The target is a DUF2249 domain-containing protein from the Rhizobium/Agrobacterium group.

Target sequence: MTVVDDHILKLDVREIPRVERHPRIFGMLNSLLPDYQLILTVDHDPVPLYYHLEMHYDGVFGWEYLSRGPEIWEVRIRRKKHEGCNCNCGGGH

Starting minibinder sequence: SLERRLARRVIRAAQEAFNTALRAGVYDLGDPEAIELIRQIVRLVHRLKRTRSDREALRLIRRLRILIRRYRRVVARLIRERAQ

A model of the two together, with the target as the first chain:
């Protein structure tokens, strides 16, 4: 078993205006290569983001809470690696 | 098949409804009714993708249409409240 955790992007959106948070988050998520991850820090439970990923990117990202508040929430969002398979993960239909 | 075409259409409708809320800045406001509808819609979409039963697929599609309509109404309310 190989732990591949050598490319970690970090984003703390607590100081970013709410209207700018999602564009920044999706921009970074869309740039992730397989097995890369984004560690996201927010000031509230980001559960709507979880459901967005489940609806639009079913099976593409893993989701793991690293901190569950109450003041600081931290989530690891990992782009999954497909064993021996090249998956088209673009934003097609 | 017809059922799979209908399934894809209702899933796209759900995705569009979520994207409308996201673009309007009301998707993550924490509204309890919105969050519950989002949860239910996602769960039914996952079941719809997995079912091999045409009868179950049609039941899920009908239920999804109802939930999506309700979600759109909640989103419209949130957009109006944000504009005030």
């Amino acid at each position: 078993m190989t732990v591949v955790d050598d490319h970690i992007l970090k984003l703390d959106v607590r100081e970013i205006p709410r209207v700018e948070r999602h564009p920044r988050i999706f921009g970074m998520l869309n740039s992730l290569l397989p097995d890369y991850q984004l560690i996201l820090t927010v000031d509230h439970d980001p559960v709507p983001l979880y459901y967005h990923l489940e609806m639009h990117y079913d099976g593409v990202f893993g989701w793991e809470y690293l901190s569950r508040g109450p003041e600081i929430w931290e989530v690891r969002i990992r782009r999954k690696k497909h064993e021996g398979c090249n998956c088209n993960c673009g934003g097609g239909h | 098949s017809l059922e799979r075409r209908l399934a894809r259409r209702v899933i796209r409708a759900a995705q569009e409804a979520f994207n409308t809320a996201l673009r309007a800045g009301v998707y993550d406001l924490g509204d309890p009714e919105a969050i519950e509808l989002i949860r239910q819609i996602v769960r039914l979409v996952h079941r719809l993708k997995r079912t091999r039963s045409d009868r179950e697929a049609l039941r899920l599609i009908r239920r999804l249409r109802i939930l999506i309509r309700r979600y759109r109404r909640v989103v419209a309310r949130l957009i109006r409240e944000r504009a005030q």

Every structure and every effect on binding described here was predicted computationally, and none was measured.

## Mutant 1: V42L

For binding to the target, V42L was predicted to be strongly detrimental. Val42, on the binder's second helix, sat against the target's Tyr51 and Met55. Leucine kept both and reached the target's Glu54, but the binder's His46 lost its hold on Glu54, and its Phe18 left the target's His56. The longer side chain probably crowded a snug site. The starting design remained the current lead.

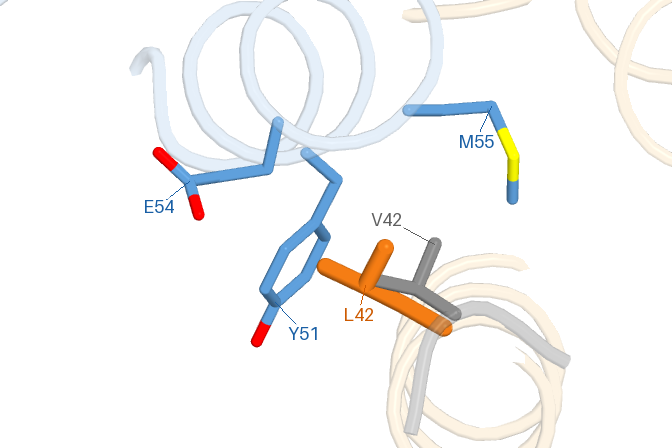
V42L, with the old side chain in gray, the new one in orange and the target's Tyr51, Glu54 and Met55 in blue. Dashes in these pictures mark polar contacts in a single prediction; a bond that most other predictions lack is treated as absent in the text.

## Mutant 2: H46K

Computed binding for H46K was essentially unaltered. His46, on helix 2, had hydrogen-bonded to the backbone of the target's Glu54, whereas lysine formed a salt bridge with its side chain. The backbone of the binder's Asp28 also gained a hydrogen bond to the target's Arg18. The exchange of polar contacts apparently came out even, and the edit was not kept.

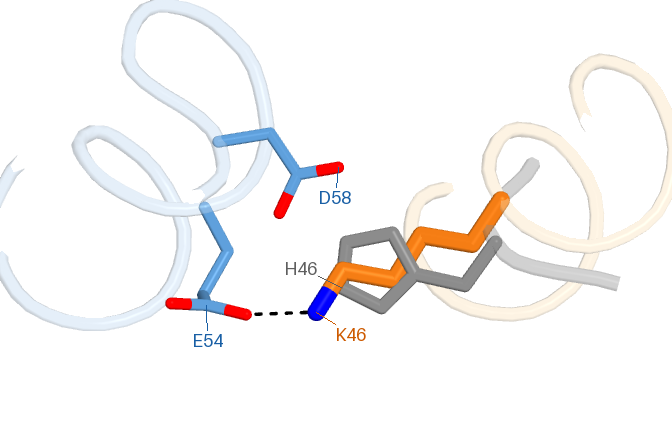
H46K beside the target's Glu54 and Asp58.

## Mutant 3: K49A

With K49A, predicted binding held steady versus the current lead. Lys49, further along helix 2, had formed a salt bridge with the target's Asp58, and alanine made no lasting contact. That bridge seems to have contributed little, as is common when water competes for the charges. Lys49 was retained.

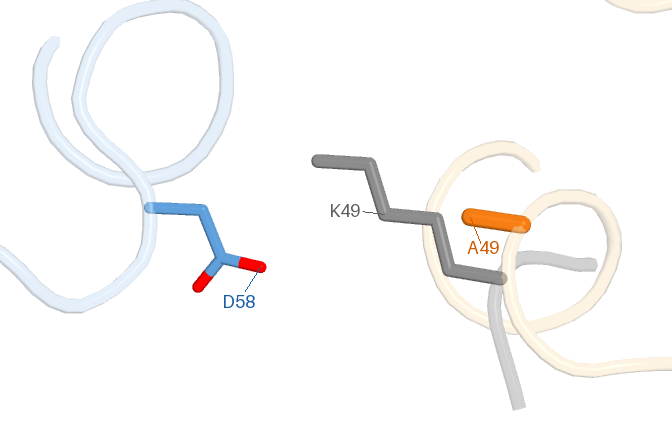
K49A with the target's Asp58.

## Mutant 4: R39I and V42E

The modelled verdict on R39I with V42E was strongly destabilizing for binding. Both helix 2 residues had rested on the target's Tyr51, with Val42 also touching its Met55. The mutant could not be placed reliably on the target, leaving no new contacts to read. Burying a carboxylate against those side chains is a plausible cause, but neither edit was tested alone. Both were dropped.

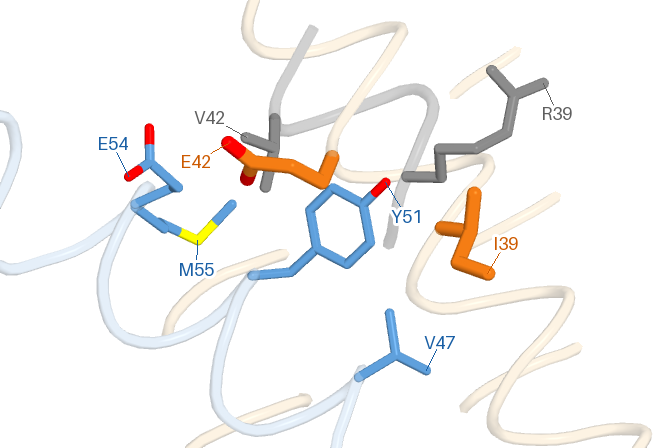
V42E and R39I with the target's Val47, Tyr51, Glu54 and Met55.

## Mutant 5: D28V and K49Y

In models of the complex, the mutant carrying D28V and K49Y bound far less favorably than the current lead. Asp28, in the loop after helix 1, had hydrogen-bonded to the target's His22 and touched its Pro48, while Lys49 had paired with the target's Asp58. No dependable binding arrangement emerged. Since alanine was tolerated at 49, the lost salt bridge is a less likely cause than the nonpolar valine or the bulky tyrosine. Neither was kept.

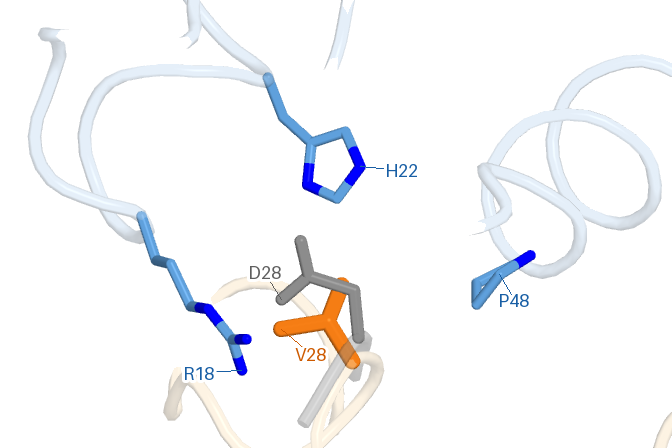
D28V near the target's Arg18, His22 and Pro48.

## Mutant 6: K49H

For binding to the target, K49H was predicted to be neutral. Histidine only grazed the target's Asp58, where lysine had made a salt bridge, and the binder's His46 lost its hydrogen bond to the backbone of the target's Glu54. This again suggested that the charge at 49 was dispensable. The current lead was unchanged.

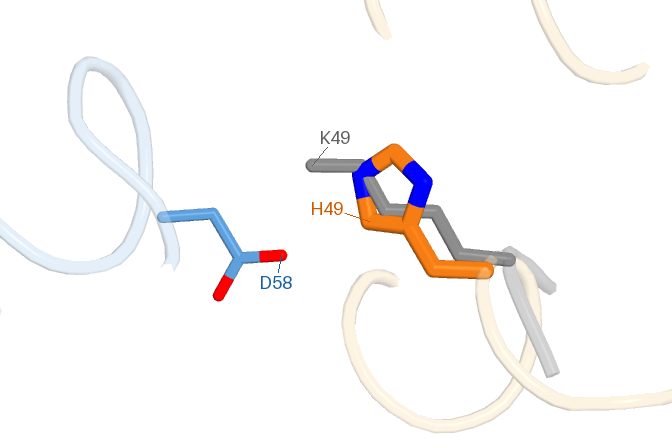
K49H next to the target's Asp58.

## Mutant 7: L22Y and I38F

Much weaker binding was computed for L22Y with I38F. Leu22, on helix 1, had lain against the target's His22 and Phe26, and Ile38, on helix 2, against its Tyr51. With aromatic rings at both positions, the binder's placement became uncertain. One or both rings may have been too large for the available space, and the pair was discarded.

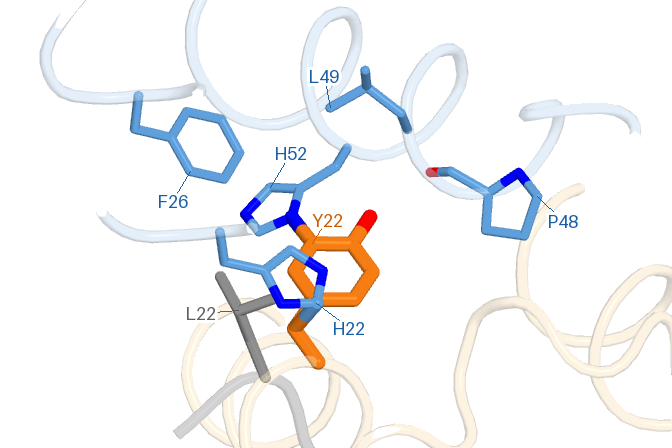
L22Y among the target's His22, Phe26, Pro48, Leu49 and His52.

## Mutant 8: Q15S and Y27A

With Q15S and Y27A, predicted binding deteriorated versus the current lead. Gln15, on helix 1, had touched the target's Met55 and His56 and hydrogen-bonded to the Met55 backbone, whereas serine offered just a hydrogen bond to His56. The binder's loop residue Tyr27 had lain against the target's Pro48 and His52, hydrogen-bonding to their backbones, while alanine merely brushed the target's His22 and Pro48.

The binder's Asp28 gained contact with the target's His44, but both truncations gave up packing, and either could account for the decline. Neither was carried forward.

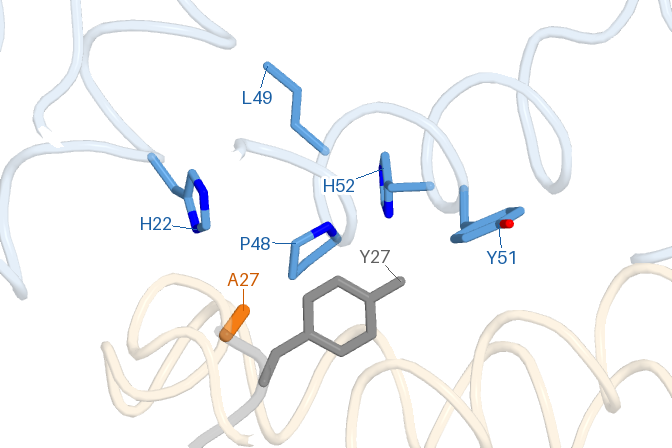
Y27A with the target's His22, Pro48, Leu49, Tyr51 and His52.

## Mutant 9: N19D and L22S

The computed verdict on N19D with L22S, both on helix 1, was neutral for binding. Aspartate preserved Asn19's hydrogen bond to the target's His56. Serine replaced Leu22's packing against the target's His22 and Phe26 with a hydrogen bond to that histidine. The binder's Tyr27 also reached the target's His22, while its Phe18 lost the target's His56. A large hydrophobe thus seemed unnecessary at binder position 22, though the current lead stayed as it was.

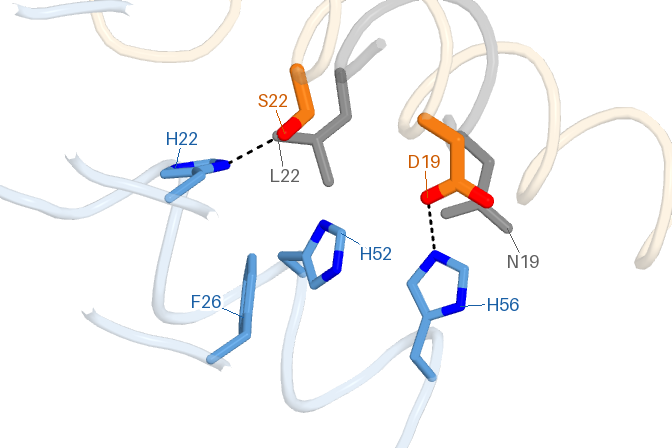
L22S and N19D with the target's His22, Phe26, His52 and His56.

## Mutant 10: I41L

In the modelled complex, the I41L mutant bound more favorably than the current lead. Residue 41, on helix 2, only skimmed the target's Met55 before and after. The gains appeared elsewhere, as the binder's Phe18 met the target's His52 and its Ile38 met the target's Pro48. Moving the side chain's branch point away from the backbone may have let these neighbors settle better. This mutant became the current lead.

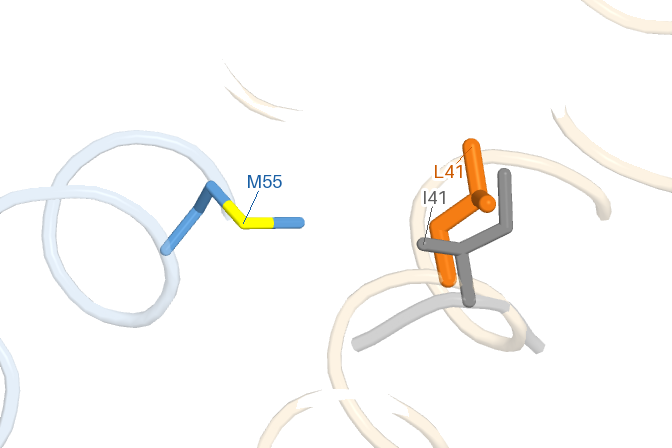
I41L beside the target's Met55.

## Mutant 11: F18L and R39L

For binding to the target, F18L with R39L was predicted to be detrimental. Phe18, on helix 1, had spanned the target's His52, Met55 and His56, and leucine no longer reached His52. Leu39 touched the target's Tyr51 as arginine had, but the binder's Ile35 and Ile38 lost the target's Val47 and Pro48, respectively. Losing the broad aromatic ring is a reasonable explanation, although R39L may share the blame. Both were dropped.

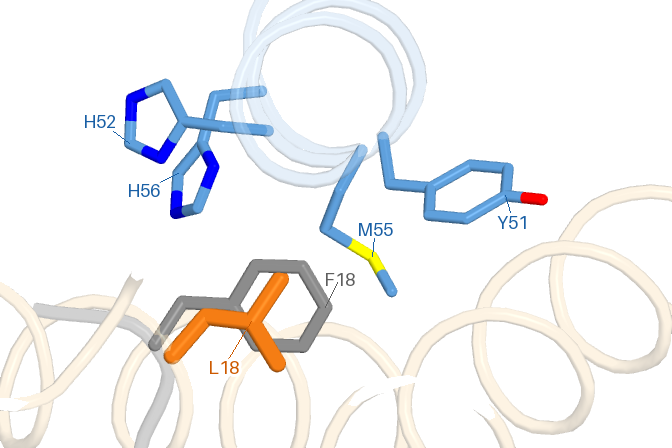
F18L with the target's Tyr51, His52, Met55 and His56.

## Mutant 12: D28E

Computed binding for D28E was much weaker. The loop's Asp28 had rested against the target's His22 and Pro48. Glutamate instead engaged the target's Arg18 through a salt bridge and a backbone hydrogen bond. Meanwhile Gln15, Phe18 and Asn19 on the binder all lost interactions with the target's His56. The new pairing may have pulled helix 1 out of position, and the current lead kept Asp28.

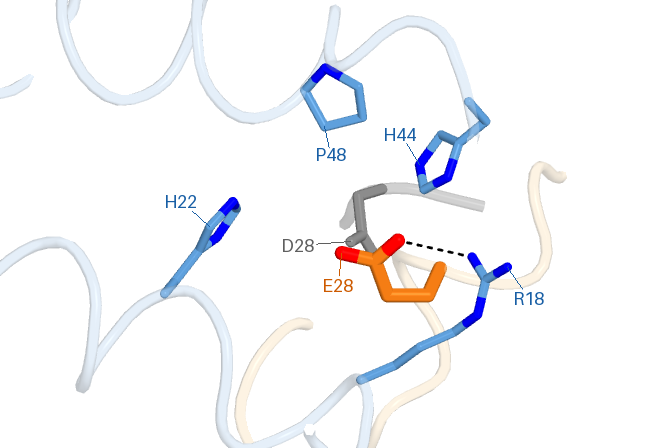
D28E with the target's Arg18, His22, His44 and Pro48.

## Mutant 13: A14V and L41V

With A14V and L41V, predicted binding deteriorated sharply. Val14, on helix 1, touched the target's Met55 as alanine had, while Val41 lost leucine's faint contact with it. The binder's His46 gained a hydrogen bond to the target's Glu54, but its Gln15, Phe18 and Leu22 lost interactions with the target's His56, His52 and Phe26, respectively. Adding bulk at 14 while removing it at 41 may have shifted the helices against each other. Neither edit was kept.

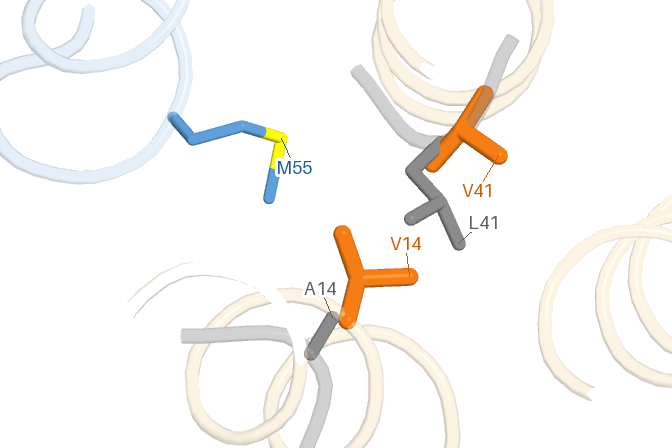
A14V and L41V with the target's Met55.

## Mutant 14: L41F

The predicted verdict on L41F was strongly destabilizing for binding. Phenylalanine did not maintain leucine's light touch on the target's Met55. The binder's Ala14 also left Met55, and its Gln15 and Asn19 lost hydrogen bonds to the target's His56. Position 41 therefore seemed to set the placement of helix 1, with leucine fitting better than either a ring or a beta-branched side chain. Leu41 stayed.

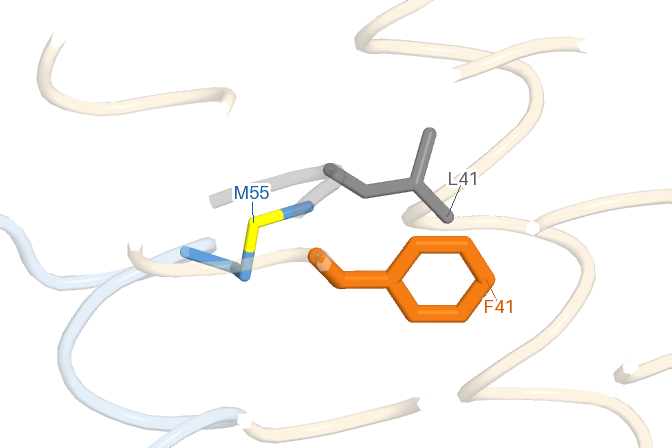
L41F near the target's Met55.

## Mutant 15: D28E and I38M

In models of the complex, the mutant combining D28E and I38M bound more favorably than the current lead. Glu28 again traded the target's His22 and Pro48 for a salt bridge with its Arg18. Met38 kept isoleucine's contacts with the target's Pro48 and Tyr51, and the binder's Ile35 now joined it on both. The binder's Tyr27 exchanged its hydrogen bonds to the target backbone for one to the target's His52 side chain.

D28E alone had fared far worse on the same lead, so I38M made the difference in this pairing. Flexible, unbranched methionine may have accommodated the altered loop, though it was never tested with Asp28. The double mutant became the current lead.

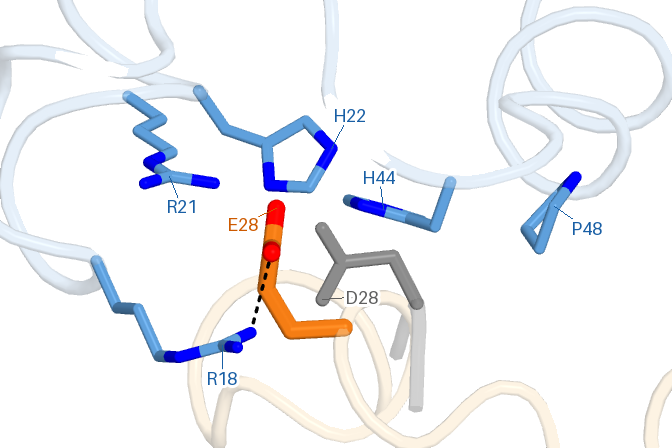
D28E among the target's Arg18, Arg21, His22, His44 and Pro48.

## Mutant 16: L22G and R82M

For binding to the target, L22G with R82M was predicted to be beneficial. Leu22 had contacted the target's His22, Phe26 and His52, whereas glycine scarcely reached His22. On helix 3, Arg82 had made no lasting contact, and methionine only brushed the target's Arg18.

The binder's loop also changed partners. Glu28 gave up its salt bridge with the target's Arg18, met its Arg21 and hydrogen-bonded to its His44, while the binder's Leu29 settled against Arg18. Removing the leucine may have made room for this, but the two edits were not separated. Both entered the current lead.

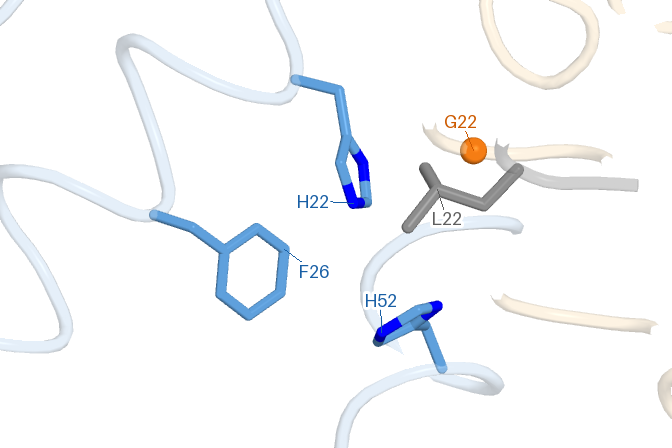
L22G with the target's His22, Phe26 and His52.

## Mutant 17: Y27I and V42T

Weaker binding was computed for Y27I with V42T. Tyr27 had covered the target's His22, Pro48 and His52 and hydrogen-bonded to His52, while isoleucine retained only Pro48. Thr42 still touched the target's Glu54 and hydrogen-bonded to its Tyr51 backbone, but lost valine's packing against Tyr51 and Met55. The binder's Asn19 gained a hydrogen bond to the target's His52. The new polar contacts apparently did not repay the lost packing, and neither edit was kept.

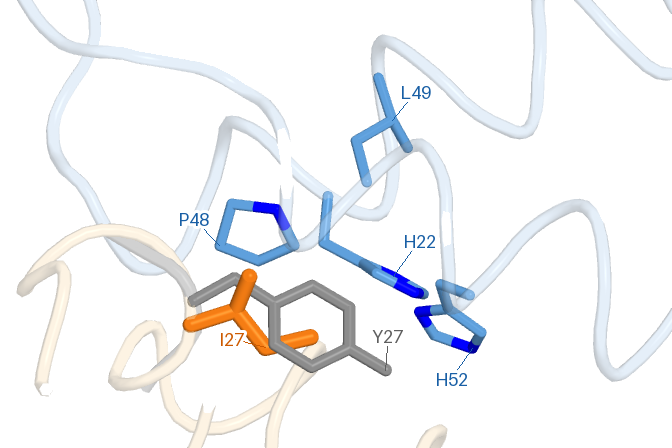
Y27I beside the target's His22, Pro48, Leu49 and His52.

## The best design and what the target wants

Mutant 16 was the best design overall. It carried L22G, D28E, I38M, I41L and R82M, and its predicted binding was far better than that of the starting design, with a confidently modelled interface.

Final sequence: SLERRLARRVIRAAQEAFNTAGRAGVYELGDPEAIELMRQLVRLVHRLKRTRSDREALRLIRRLRILIRRYRRVVARLIREMAQ

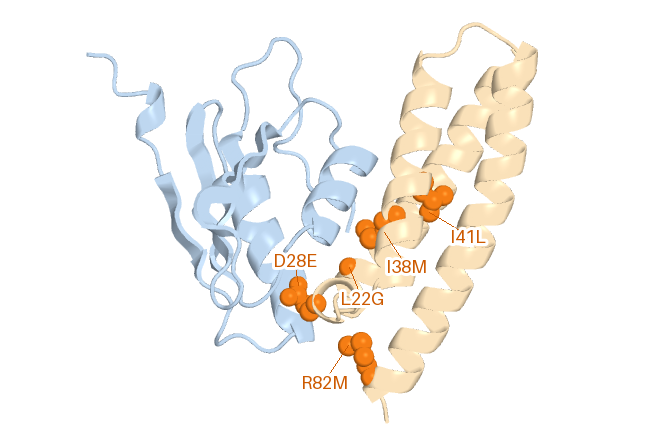
The final complex, with the target in pale blue, the binder in pale orange and the side chains that differ from the start as orange spheres.

The predictions favored close, largely nonpolar packing along the target helix bearing Pro48, Tyr51, His52 and Met55. On the binder, that meant aromatic rings at Phe18 and Tyr27, compact side chains at Ala14, Val42 and Val45 around the target's Met55, and Ile35 and Met38 over its Pro48 and Tyr51. Leucine was preferred at 41, although it hardly touched the target.

Polar contacts bordered this patch. The binder's Gln15 and Asn19 hydrogen-bonded around the target's Met55 and His56, and its His46 to the backbone of the target's Glu54. The binder's Glu28 ended in a salt bridge with the target's Arg21 and a hydrogen bond to its His44, but was favored only alongside Met38. Binder position 22 accepted small residues, and position 49 did not need its charge.

The predictions argued against leucine at 42 and phenylalanine at 41. On the less direct evidence of paired edits, they also disfavored polar or charged residues at 42, aromatics at 22 and 38, valine at 14, 28 or 41, and removal of the rings at 18 and 27.